# Side-chain changes in a nanobody directed at PqqD

Target, coenzyme PQQ synthesis protein D (PqqD) from Bacillota: MKIKNGFAKRKIADSNIVVPVGRATNDFNGMITLNDSGSFFWDCLTHETTIDKVVEKVISEYDIDTETAKRDIEKFIKMLEDNNLLEK

Starting nanobody (VHH): QVQLQESGGGLVQPGGSLRLSCAASGFTFSEYWMNWVRQAPEKGLEWVSAISPEGWMAYYKDSVKGRFTVSRDNAKNTLYLQMNSLKPEDAAQYYCAKSESSSFDELDYRGQGTQVTVSS

The target site comprised a strand (M31 to L34), adjoining loops, and helices carrying G38, F41 and residues from D72 to N83. The binder's CDR2 and the framework just after it paired with the strand through backbone hydrogen bonds and extended side chains toward the helices. Numbering is sequential along each chain, not by an antibody scheme. All structures and binding effects, however plausible, were computed rather than measured.

## 1. W56L+M57A

Under W56L+M57A, the predicted interface became far weaker. In CDR2, W56 had packed against target G38, F41, D72, K75, F76 and M79, and M57 against target I32, L34, M79 and L85. The variant could not be placed reliably, perhaps because two smaller side chains left this largely hydrophobic surface unfilled.

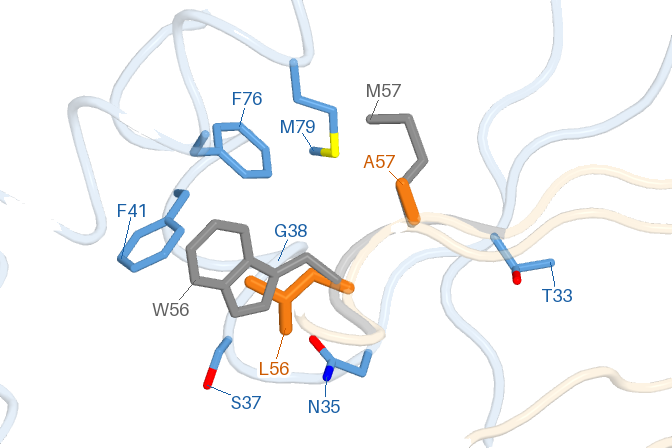
W56L+M57A laid onto the earlier pose, with old side chains gray, new ones orange, and target residues, including F41, F76 and M79, blue. Throughout, dashed lines are the polar contacts of just the one model drawn; the text counts only contacts that most of the models share.

## 2. G55L+W56S+M57V

The G55L+W56S+M57V variant was a far worse predicted binder than the starting design. Binder G55 and W56 had both made backbone hydrogen bonds to target N35. No dependable pose emerged. Trading an indole for a small hydroxyl plausibly cost packing, but the three changes could not be separated.

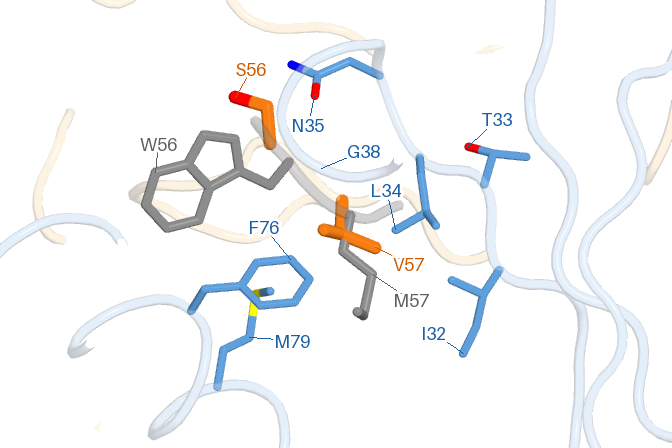
W56S and M57V laid onto the earlier pose, near target I32, L34, N35 and F76.

## 3. G55R+Y59D+S102K

The G55R+Y59D+S102K variant was predicted to bind far worse. Binder Y59 had rested on target F28, I32 and N83, and both it and CDR3 residue S102 had hydrogen-bonded to that asparagine. The new pose was uncertain, and three added charges may have suited these uncharged partners poorly.

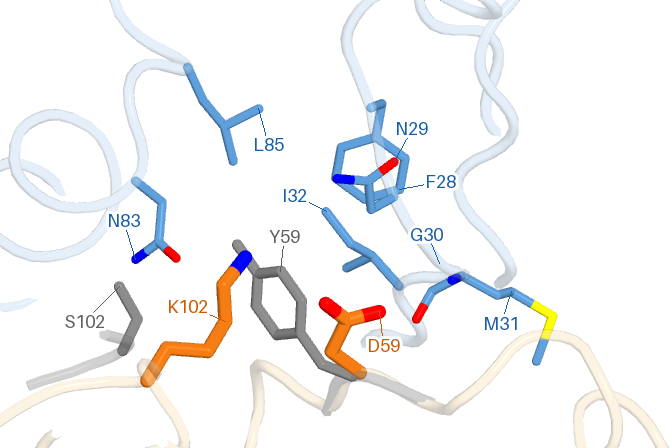
Y59D and S102K laid onto the earlier pose, near target F28, I32 and N83.

## 4. S52E+G55D+A58G

With S52E+G55D+A58G, expected binding went down. Binder S52 had only grazed target M79, while A58 had paired with the backbone of target T33. Glycine can form the same bond, but its flexibility may have loosened the strand. Without a trustworthy pose, the two new acids were equally possible causes.

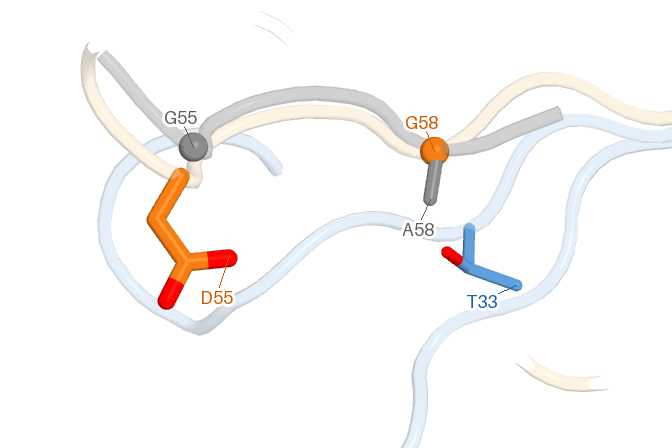
A58G and G55D with target T33.

## 5. S52I+S102G+S103P

S52I+S102G+S103P in the binder greatly weakened modelled binding. The changes put a branched side chain near target M79, removed the hydroxyl of S102, which had bonded to target N83, and placed proline at a CDR3 position with no lasting contact. The pose was unresolved, and the earlier contacts singled out no cause.

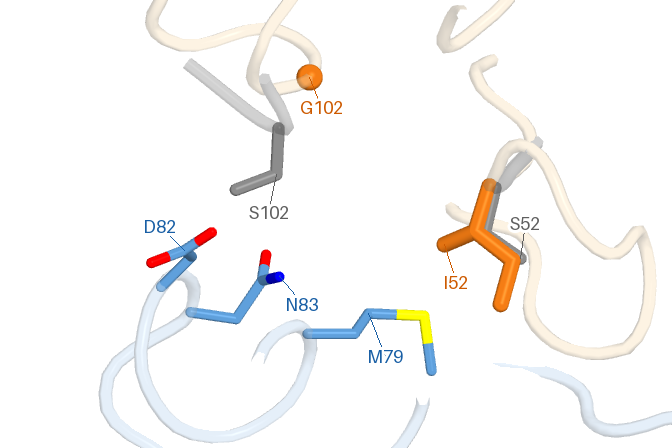
S102G and S52I laid onto the earlier pose, near target M79, D82 and N83.

## 6. S52F+W56I+A58M

Under S52F+W56I+A58M, the computed interface became much weaker. The binder lost its broad tryptophan contact with the helices while gaining bulk beside target M79 and T33. No reliable placement was found, and the loss could not be assigned to any one change.

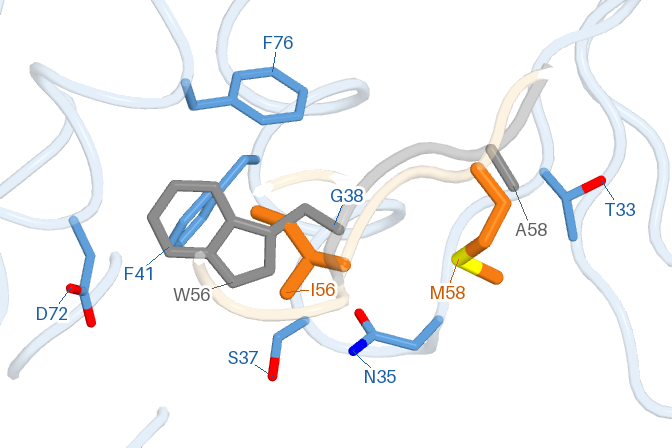
W56I and A58M with target T33, N35, F41 and F76.

## 7. W56Y

The W56Y variant was a much poorer predicted binder than the starting design and had no well-defined pose. This single change suggested that aromatic character alone was insufficient beside target F41, F76 and M79. Tyrosine offers less ring surface than tryptophan and adds a hydroxyl that is costly to bury unpaired.

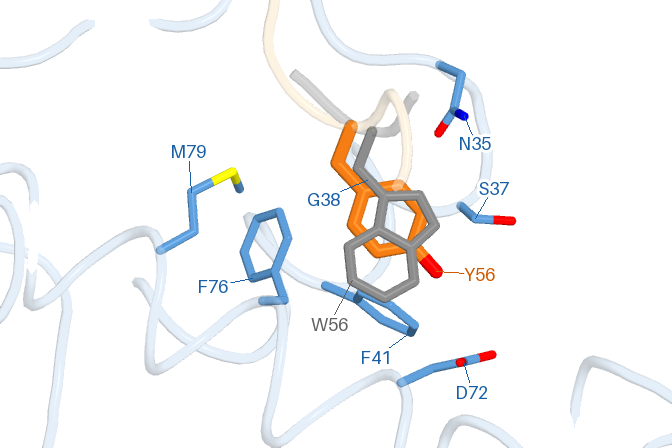
W56Y with target G38, F41, F76 and M79.

## 8. E54S+G55L

The E54S+G55L variant was expected to bind far worse. Binder E54 had formed a salt bridge with target K75, which serine cannot reproduce. Leucine may also have strained or crowded the CDR2 turn where G55 met target N35. The pose was too uncertain to distinguish these explanations.

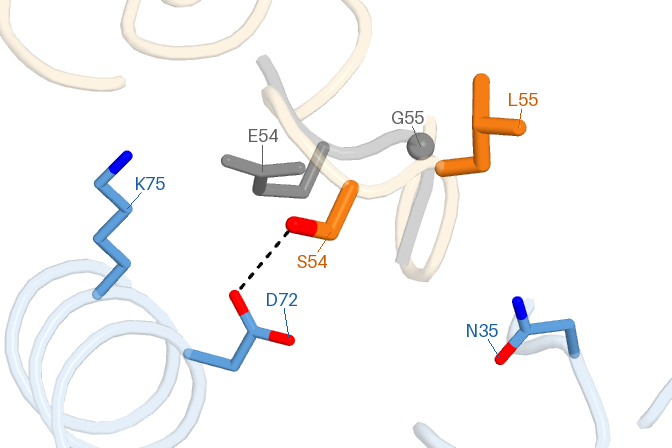
E54S+G55L with target N35, D72 and K75.

## 9. W56L

With W56L alone, predicted binding fell sharply, and no convincing pose remained. The M57A change in the first variant was therefore not needed for a large loss. Leucine is hydrophobic but, like tyrosine, apparently could not replace the large, flat indole between the target helices.

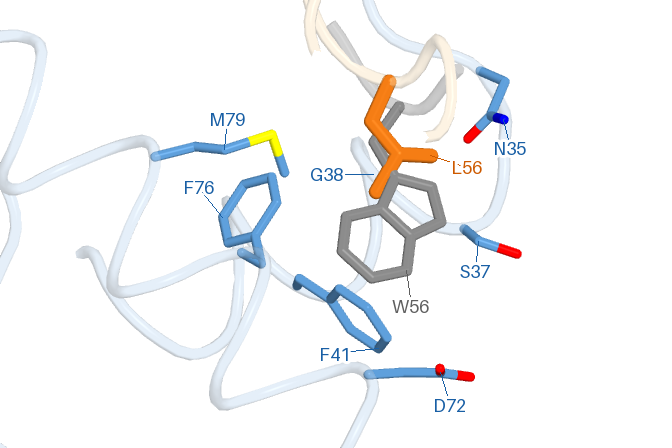
W56L with target G38, F41, F76 and M79.

## 10. S52D

S52D in the binder strengthened predicted binding. Where serine had only brushed target M79, aspartate packed against it. Elsewhere, binder M57 gained contact with target W42, and binder D62 with target N29. No new salt bridge appeared, so the benefit may have come from closer fit or a better-organized CDR2. This variant replaced the starting design as the best design so far.

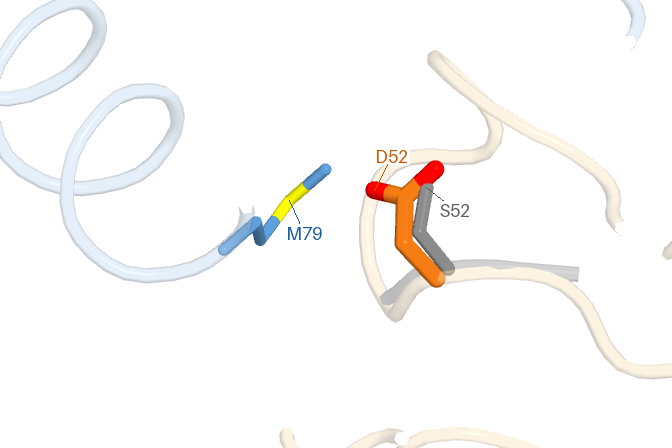
S52D with target M79.

## 11. D52F

Under D52F, the modelled interface became far weaker than in the best design so far. Aspartate had lain against target M79, whereas the phenylalanine variant could not be positioned with confidence. Although aromatic rings often pack well on methionine, this position probably lacked room for one.

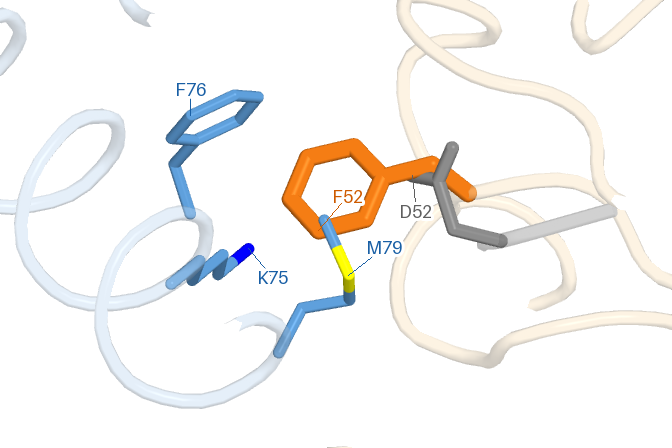
D52F with target K75, F76 and M79.

## 12. G55H+W56I+M57Y

The G55H+W56I+M57Y variant was a far worse predicted binder than the S52D design. There, binder W56 had spanned the helices, and M57 had reached target I32, L34, W42, F76 and M79. No clear pose resulted. Losing tryptophan may have been enough, leaving the effects of the two new rings unknown.

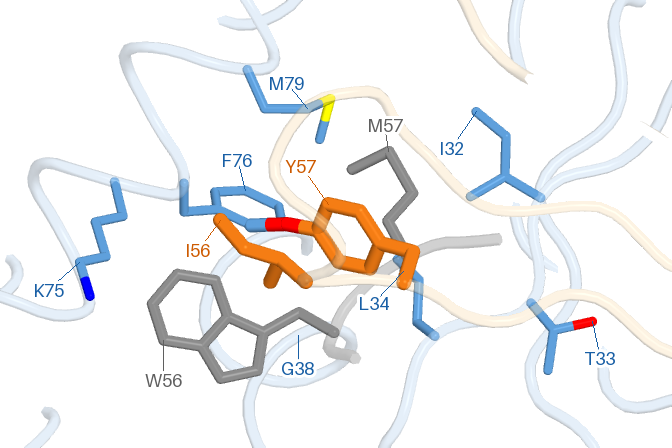
W56I and M57Y with target I32, L34, F76 and M79.

## 13. G55N+S102G+F104K

The G55N+S102G+F104K variant was predicted to bind better. Binder N55 kept the backbone hydrogen bond to target N35, perhaps because asparagine tolerates turn conformations that otherwise favor glycine. Binder G102 lost the hydrogen bond to target N83 and retained only a glancing contact, while K104, like F104, had no consistent partner. Binder M57 also lost target W42. The contacts thus did not explain the gain. All three changes were carried forward with S52D.

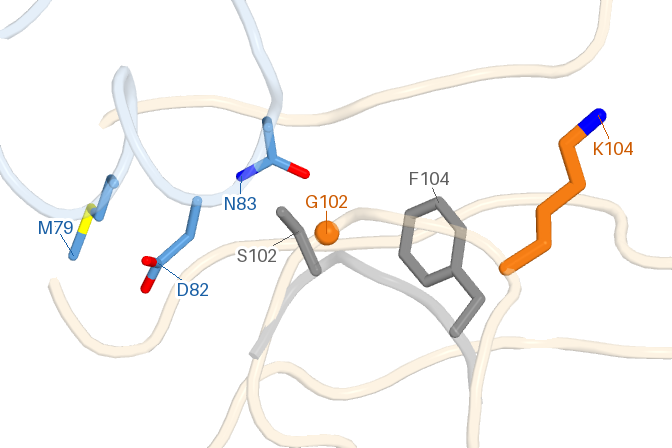
S102G and F104K with target M79, D82 and N83.

## 14. W33Y+W56H+S101L

With W33Y+W56H+S101L, computed binding dropped far below that of the best design so far. Binder W33, in CDR1, had packed against target M79, and S101 had lightly touched target D82. The pose became unreliable. The smaller, more polar histidine at binder position 56 was a likely contributor, given the single changes there, but was not tested alone.

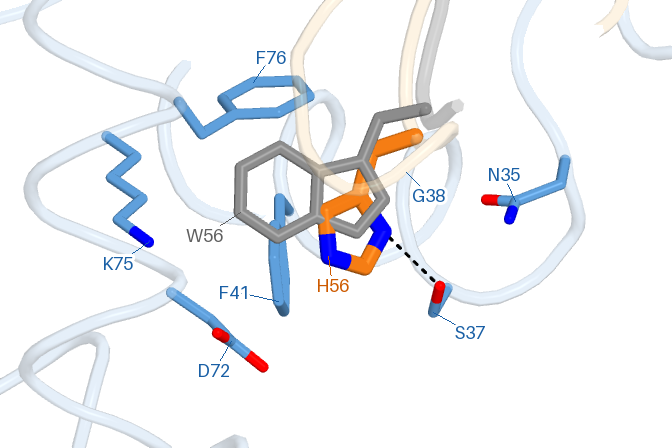
W56H with target F41, D72, K75 and F76.

## 15. A58M+S103P

A58M+S103P in the binder strengthened expected binding. M58 preserved the backbone pairing with target T33 and added packing against target T33 and L34. Binder P103, like the serine before it, only skimmed target N83. The longer methionine covering the strand offered a plausible explanation, although stiffening of CDR3 by proline could not be excluded.

Both changes were carried forward. Each had earlier appeared in a much poorer variant, showing that a combination can say little about its individual members.

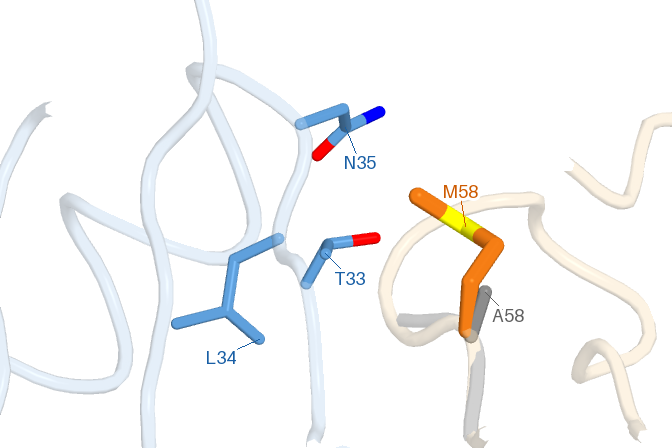
A58M with target T33, L34 and N35.

## 16. Y59T

Under Y59T, the predicted interface became weaker than in the best design so far. Tyrosine had covered target F28 and I32, but the shorter threonine reached only F28. Binder P53, M57 and Y60 also lost their packing against target M79, F76 and T33, respectively, suggesting that the ring helped seat the surrounding segment. Y59 was retained.

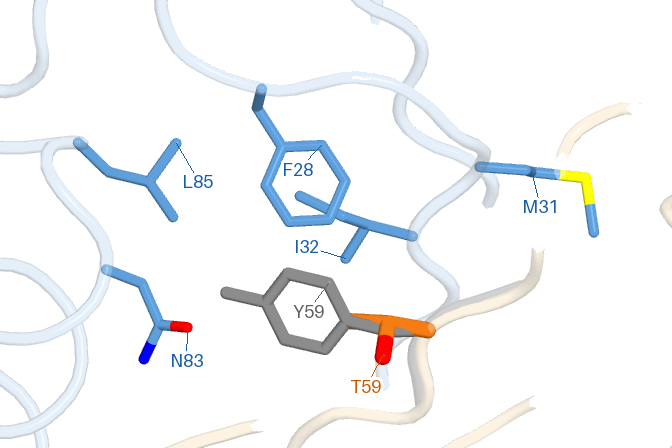
Y59T with target F28, M31, I32, N83 and L85.

## Overall design and target preferences

The best design overall carried S52D+G55N+A58M+S102G+S103P+F104K: QVQLQESGGGLVQPGGSLRLSCAASGFTFSEYWMNWVRQAPEKGLEWVSAIDPENWMMYYKDSVKGRFTVSRDNAKNTLYLQMNSLKPEDAAQYYCAKSESGPKDELDYRGQGTQVTVSS

It was predicted to bind far better than the starting design, and its interface was modelled with confidence.

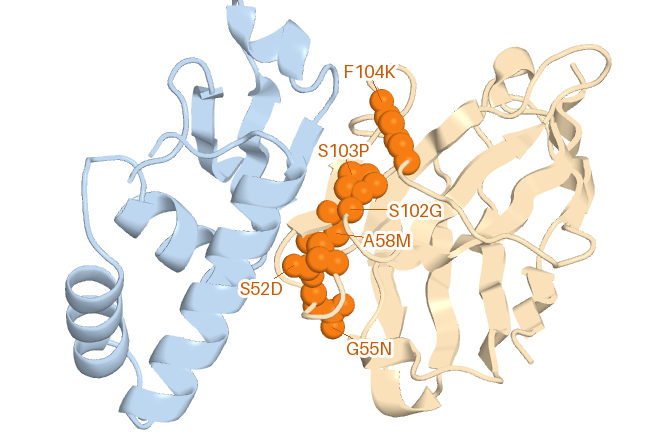
The final complex, with the target pale blue, the binder pale orange, and side chains that differ from the start as orange spheres.

The predictions favored a binder that paired with the target strand while covering the neighboring hydrophobic surface. The backbones of binder residues 56, 58 and 60 bonded to target N35, T33 and M31, respectively. Tryptophan at binder position 56 was the clearest side-chain requirement. Single changes also favored a compact aspartate at 52, beside target M79, and tyrosine over threonine at 59, against target F28 and I32.

Support for other binder positions came from contacts and combined changes: an acid at 54 facing target K75, asparagine or glycine at 55, and flexible, hydrophobic methionines at 57 and 58. Binder W33 and P53 added packing on target M79, as did Y60 and K65 on target M31. CDR3 made little direct contact.

The predictions argued against replacing binder W56, placing a bulky ring at 52, or shortening Y59. Less directly, they disfavored removing the charge at 54, shrinking M57, or putting large or charged side chains at 55.